A phenylalanine on a helix near the N-terminus marks this site on PhoP, the alkaline phosphatase synthesis transcriptional regulatory protein of Lacticaseibacillus paracasei. Leucines and an alanine follow it along the helix, and two more aromatic rings lie nearby. The binder is a nanobody.

Target: MTPKEFELLLYMAKRANRILSREQLLNAIWNFDYAGETRIVDVHISHLREKIEQDTKNPQYIRTVRGFGYKFEVAKT

Starting nanobody: QVQLQESGGGLVQAGGSLRLSCAASGSIDSDQTMGWYRQAPGKQREFVAISVEETLVVAGSVKGRFTISRDNAKNTVYLQMNSLEPEDTAVYYCNVYEDDIRYWGQGTQVTVSA

The two are predicted to dock like this:
Amino acid sequence: MTPKEFELLLYMAKRANRILSREQLLNAIWNFDYAGETRIVDVHISHLREKIEQDTKNPQYIRTVRGFGYKFEVAKT
Amino acid sequence: QVQLQESGGGLVQAGGSLRLSCAASGSIDSDQTMGWYRQAPGKQREFVAISVEETLVVAGSVKGRFTISRDNAKNTVYLQMNSLEPEDTAVYYCNVYEDDIRYWGQGTQVTVSA
Repeated sequence: MTPKEFELLLYMAKRANRILSREQLLNAIWNFDYAGETRIVDVHISHLREKIEQDTKNPQYIRTVRGFGYKFEVAKT
Repeated sequence: QVQLQESGGGLVQAGGSLRLSCAASGSIDSDQTMGWYRQAPGKQREFVAISVEETLVVAGSVKGRFTISRDNAKNTVYLQMNSLEPEDTAVYYCNVYEDDIRYWGQGTQVTVSA
């Protein structure tokens, strides 16, 4: 797991069950302007899924919320 | 400075169980991030489990077999490893993330025999 993948995991896990936009994730992890490449977020989400999801086609932690961004989903205790 | 001490590794037969412990000492917040990584010979270090505040995450490859927990009073994180397989053979490293610094333990060897 690369340093950026780790930072992404931490950020999303601290905000579990919240919808996080690509722009929010880009700004938090890479400190880019919104004119930057939000695709870097998608690439890192894909890599993070490969490392934490049992089946990347049926993700259980990192959910895509179509039109809004991503969500780190966990059961609340 | 944070110091980490892993324990609980060893030799176990396939199907067996082990519980790893990692105690953190030094100036530590009760909500610090603690986790487990492993490295098999000739492979890259891989994520196993992490505790981020109340959020617990276990790698998909070991989900259902491994469980992470922590005891905040002792600043200790645990990895309960059940249904062990030879493929789980690796050095297991504790990791603590504090103030933007990642601290690593020395590692504890886990060997699973057929």

Every structure and change in binding here is computed, not measured. Numbering runs sequentially along each chain, without an antibody scheme. Mutations are always in the binder and are made on the baseline, the best design so far.

## Trial 1

V52A+T55A+R102D changes three contacting residues. In CDR2, V52 lies against target L10, A13 and K14, while T55 hydrogen-bonds to the A13 backbone and touches A13, F72 and V74. In CDR3, R102 rests on target F6. The predicted result is a large loss of binding, with no reliable pose. The alanines probably leave hydrophobic surface uncovered, and aspartate is a poor partner for a phenyl ring.

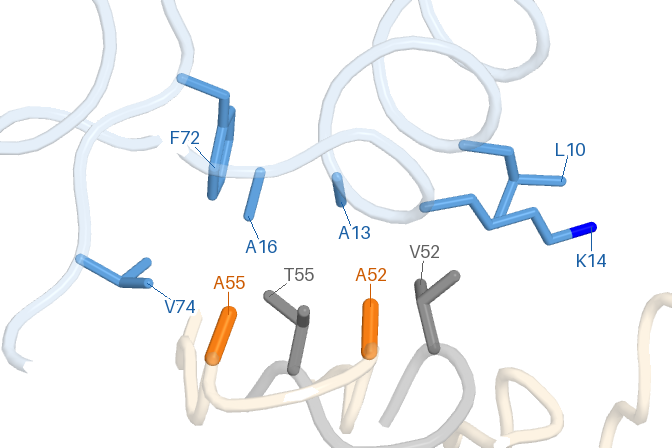
T55A and V52A near target L10, A13, K14, F72 and V74, with old side chains gray, new ones orange and target residues blue. Only one of the repeated predictions is pictured each time, with dashes for its possible hydrogen bonds; the text counts only contacts that most of the models share.

## Trial 2

T33V+T55V+R102H revisits T55 and R102 and adds CDR1's T33, which touches target L10. Predicted affinity moves upward, and this becomes the baseline. V33 keeps L10 and H102 keeps F6. V55 holds A13 and V74 but gives up F72 and the hydrogen bond, while binder G60 gains a backbone hydrogen bond to target K51. Valine is threonine's shape with a methyl for the hydroxyl, which plausibly suits these nonpolar partners, though the three mutations share the credit.

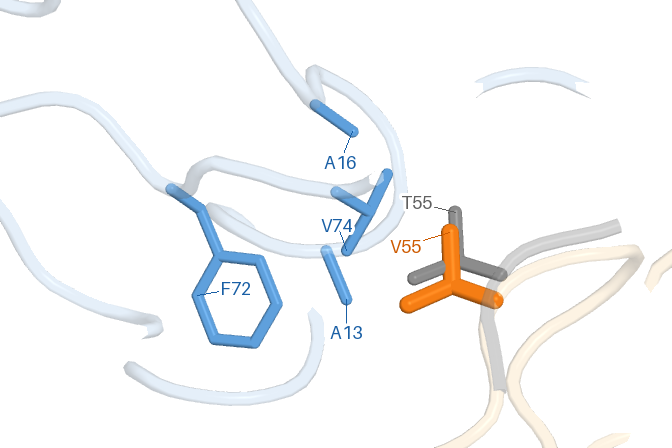
T55V beside target A13, F72 and V74.

## Trial 3

V55L+V57F+Y97F enlarges V55, on target A13 and V74, and V57, on I52, Y61 and F72. It also takes the hydroxyl from Y97, which covers target F6 and L10. All told, the variant is expected to bind far more weakly. No convincing complex emerges, so contacts cannot tell us which mutation is responsible.

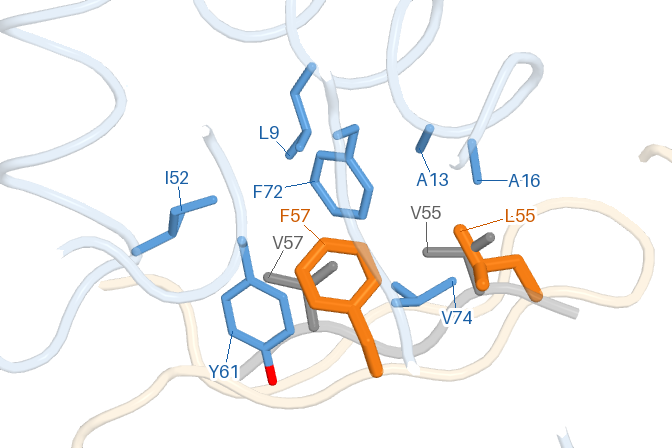
V57F and V55L among target L9, A13, I52, Y61, F72 and V74.

## Trial 4

Q32M+I50L+V57F pairs the same substitution at 57 with changes to I50, which touches target F6, and Q32, which has no stable contact. In the model this improves binding, and all three carry forward. L50 now reaches L9 as well as F6, and F57 trades I52 for L9 while keeping Y61 and F72. M32 still makes no lasting contact, V55 loses A13, and the G60 bond to target K51 goes. Better burial of L9 may explain the gain. Evidently F57 is acceptable in this company, which shifts suspicion in trial 3 toward V55L or Y97F.

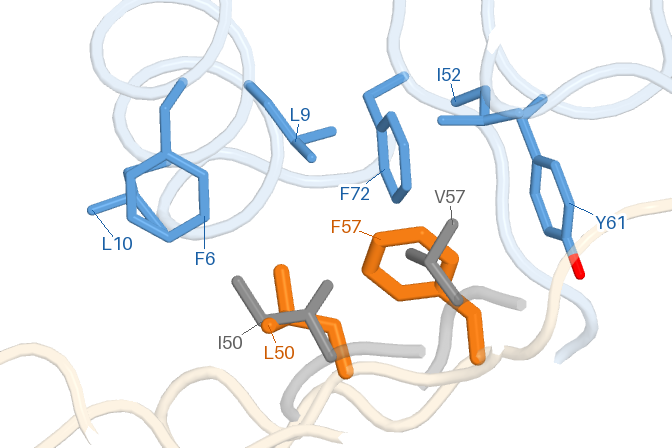
V57F and I50L around target F6, L9, I52, Y61 and F72.

## Trial 5

V33A+V55W+F57Y alters the residues on target L10 (V33), V74 (V55), and L9, Y61 and F72 (F57). According to the prediction, it binds much worse than the baseline, and its placement is uncertain. Tryptophan may be too bulky where valine fits, and the new hydroxyl at 57 may lack a partner.

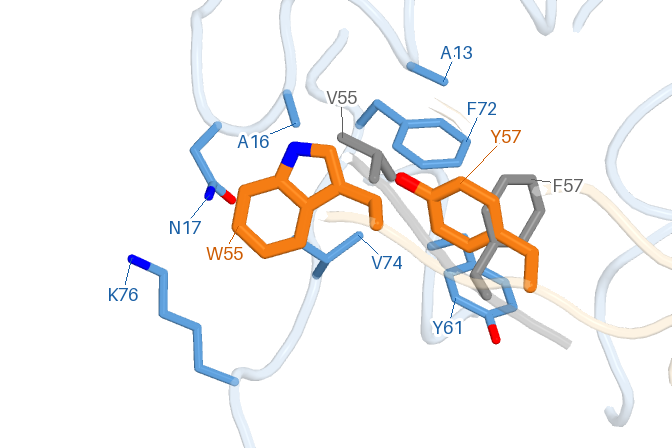
F57Y and V55W near target A13, Y61, F72 and V74.

## Trial 6

L50P+A59G+Y97S replaces L50, on target F6 and L9, A59, which grazes I52, and Y97, on F6 and L10. Computed binding is sharply diminished, without a dependable pose. Serine cannot cover what a ring does, and proline and glycine could unsettle the CDR2 backbone.

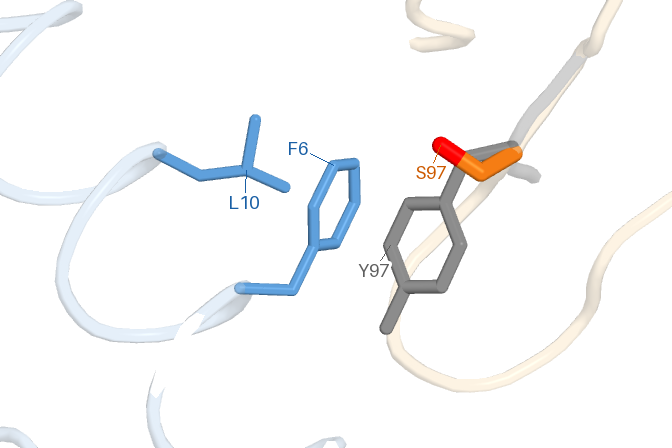
Y97S by target F6 and L10, overlaid on the earlier design's pose.

## Trial 7

F57D+Y97F+H102Y changes F57, among target L9, Y61 and F72, and both CDR3 residues on F6. The prediction is a heavy loss against the baseline, with no settled binding mode. A carboxylate buried among leucine and aromatic side chains is the likeliest cost, though the CDR3 mutations may contribute.

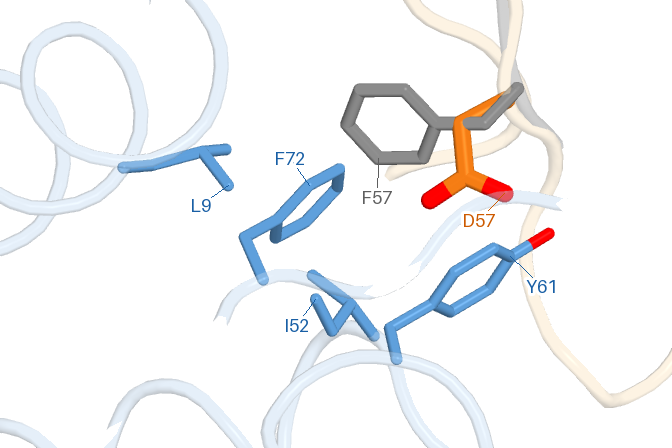
F57D among target L9, I52, Y61 and F72, overlaid on the earlier design's pose.

## Trial 8

L50R+V52P+F57Y replaces three CDR2 residues that together cover target F6, L9, L10, A13, K14, Y61 and F72. Modelled affinity drops steeply, and the binder finds no clear position. Arginine brings charge to a nonpolar patch, and proline may distort the loop.

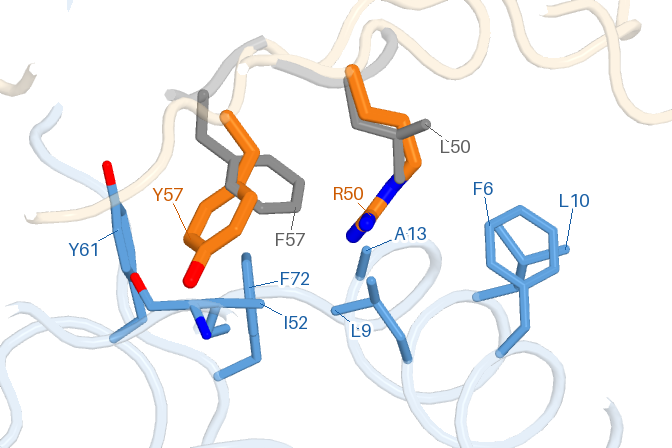
L50R and F57Y near target F6, L9, Y61 and F72, overlaid on the earlier design's pose.

## Trial 9

L50M+V58L+Y97R changes L50 and Y97, both on target F6, and V58, whose backbone hydrogen-bonds to target Y61. The variant is predicted to bind far more weakly, and no trustworthy pose results. The first two substitutions are mild, so I suspect the exchange of a ring for a charge over F6 and L10.

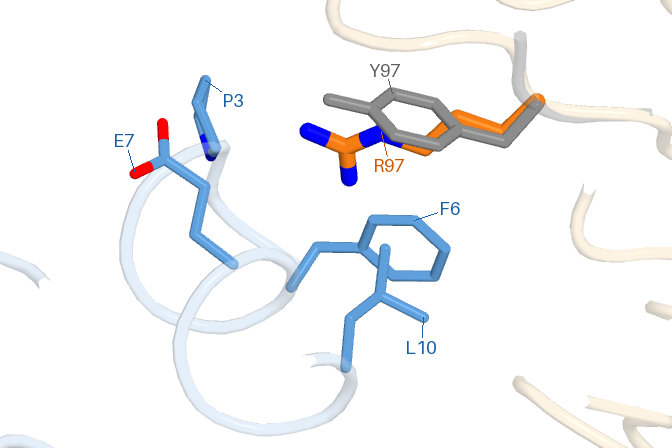
Y97R by target F6, E7 and L10, overlaid on the earlier design's pose.

## Trial 10

V52I+F57W+V58Y adds bulk at V52, against target L10, A13 and K14, at F57, against L9, Y61 and F72, and at V58, bonded to Y61. This is a major setback for predicted binding. Crowding is plausible, but the pose is too uncertain to show it.

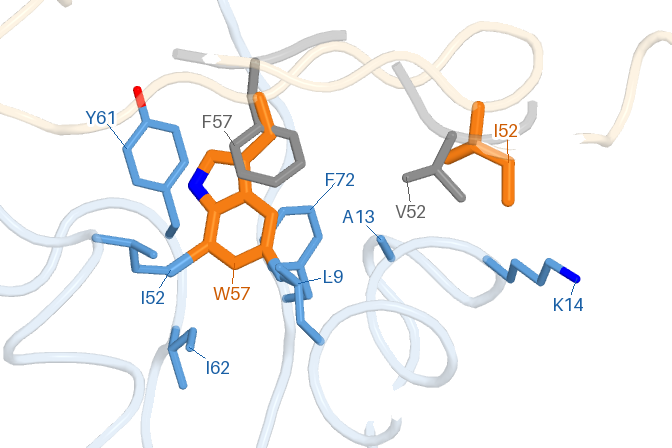
F57W and V52I near target L9, A13, K14, Y61 and F72.

## Trial 11

V58R+A59G+Y97L alters V58 and A59, beside target Y61 and I52, and Y97, over F6 and L10. The model has it binding much worse, with no credible docking. Leucine may not replace a flat ring, or the other two mutations may disturb the backbone that hydrogen-bonds to the target.

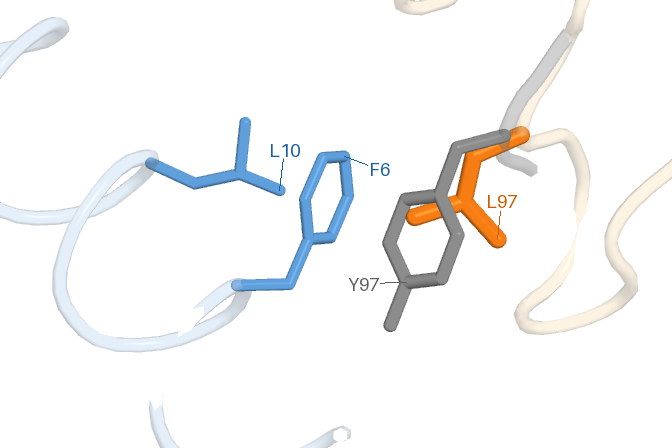
Y97L by target F6 and L10, overlaid on the earlier design's pose.

## Trial 12

V33Y+L50Q+E53P changes V33, on target L10, L50, on F6 and L9, and E53, which brushes K14. Predicted binding is greatly diminished. Y33 keeps L10 and hydrogen-bonds to K14, but Q50 leaves F6 and L9 for L10, and P53 makes no stable contact. Binder V52 loses L10, while F57 picks up A13. The new hydrogen bond apparently cannot pay for the disrupted hydrophobic packing.

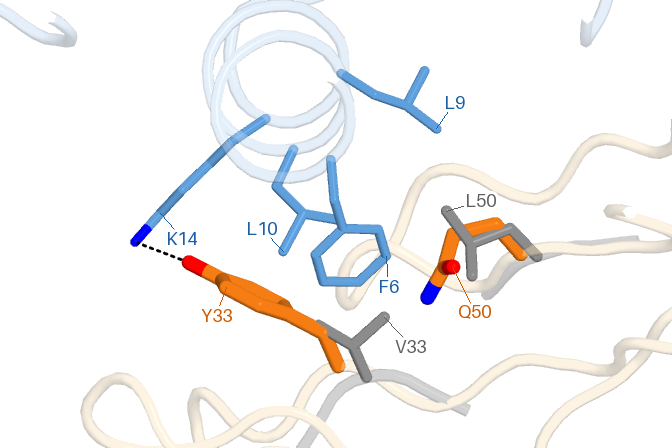
L50Q and V33Y near target F6, L9, L10 and K14.

## Trial 13

L50E+V52H+Y97F changes three residues lining the target helix from F6 to K14. The computed result is a large loss, and the complex is poorly defined. Glutamate and histidine are probably costly to bury against the leucines. Y97F has now appeared in three unfavorable variants, though never alone.

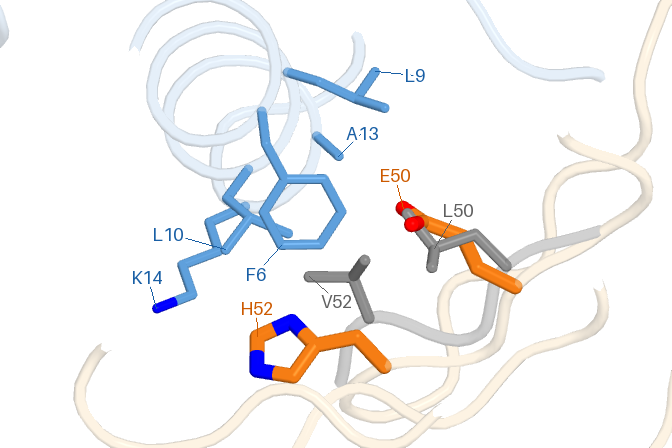
V52H and L50E along target F6, L9, L10, A13 and K14, overlaid on the earlier design's pose.

## Trial 14

D29S+S30P+E53D changes two CDR1 residues with no steady hold on the target, plus E53, at the edge of target K14. Predicted affinity rises, making this the baseline. S29 and P30 stay out of steady contact, and D53 only brushes K14, so contacts do not explain the gain. Proline might stiffen CDR1, but that is conjecture.

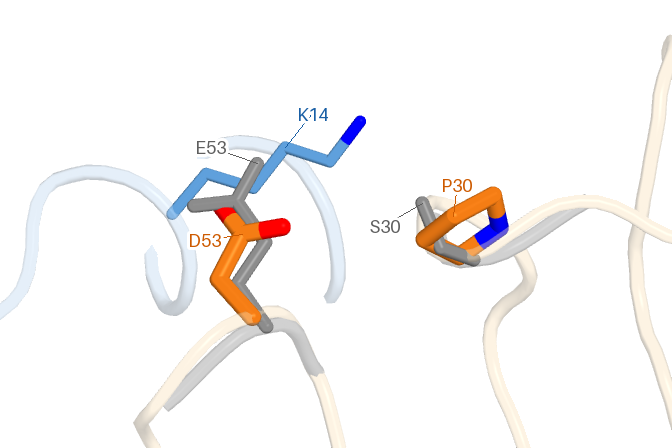
E53D and S30P, with target K14.

## Trial 15

V33T+F57V+A59W restores the starting residues at 33, on target L10, and 57, on L9, Y61 and F72, and enlarges A59, which grazes I52. The variant is expected to bind far more weakly. T33 keeps L10, V57 trades L9 for I52, and W59 lies against K51 and hydrogen-bonds to its backbone. Binder L50 picks up F6, and V55 gains A13 and F72. However, framework F47 loses target I52, and G60 loses its backbone bond to that residue. Tryptophan may be prying this edge away, though the reversions could matter too.

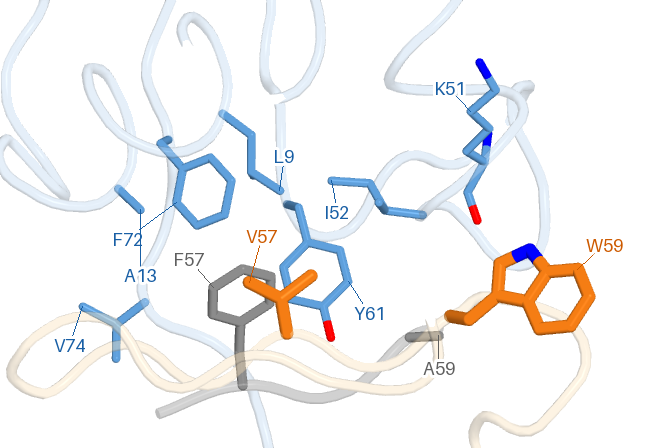
F57V and A59W near target L9, K51, I52, Y61 and F72.

## Trial 16

V52I+F57L+Y97W keeps hydrophobic side chains at V52 (on target L10, A13 and K14), F57 (L9, Y61 and F72) and Y97 (F6 and L10). For modelled binding it is a severe setback. Binder I52 adds L9 and W97 keeps both partners, but L57 exchanges L9 and F72 for target I52. Binder D53 forms a salt bridge with K14, V55 regains A13, and L50 shifts from L9 to F6. Both backbone hydrogen bonds, from V58 and G60, disappear, which suggests the repacking pulls that segment out of register.

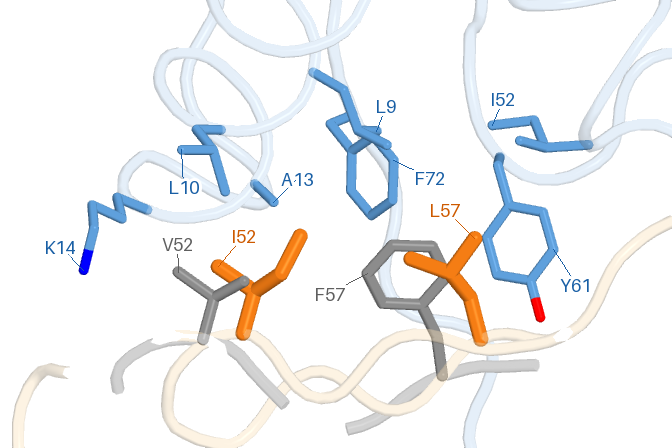
V52I and F57L near target L9, L10, A13, K14, Y61 and F72.

## What the target wants

The best design comes from trial 14 and carries D29S+S30P+Q32M+T33V+I50L+E53D+T55V+V57F+R102H. It is predicted to bind far better than the start, with moderate confidence in the interface.

Final nanobody: QVQLQESGGGLVQAGGSLRLSCAASGSISPDMVMGWYRQAPGKQREFVALSVDEVLFVAGSVKGRFTISRDNAKNTVYLQMNSLEPEDTAVYYCNVYEDDIHYWGQGTQVTVSA

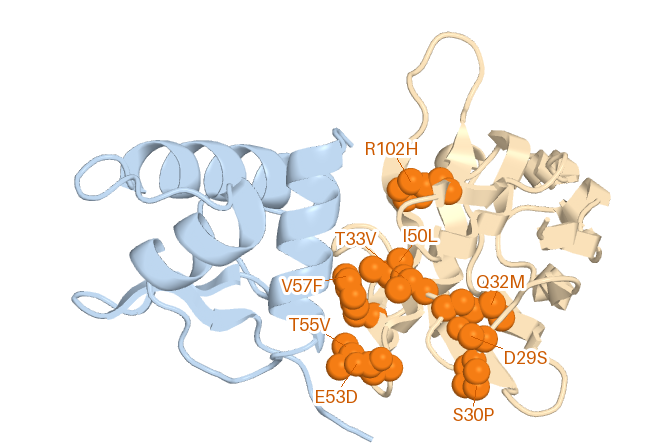
The final complex, with target pale blue, binder pale orange and side chains that differ from the start as orange spheres.

The predictions favor close-fitting hydrophobic cover for the target helix: binder V33 on L10, L50 on L9, and V52 on L10, A13 and K14. Target F6 is best served by the rings of Y97 and H102, and every variant replacing Y97 fares much worse. A compact valine suits position 55, against target V74, and phenylalanine suits 57, among L9, Y61 and F72. Framework F47 covers target M1 and I52, while the backbones of V58 and G60 hydrogen-bond to target Y61 and I52.

The predictions disfavor charge, polarity or proline at 50 and 52, charge at 57, and extra bulk at 55, 58 or 59. New hydrogen bonds or a salt bridge to the target's lysines do not compensate when central packing or the backbone bonds are lost. Since every trial combines three mutations, these preferences for individual positions remain inferences.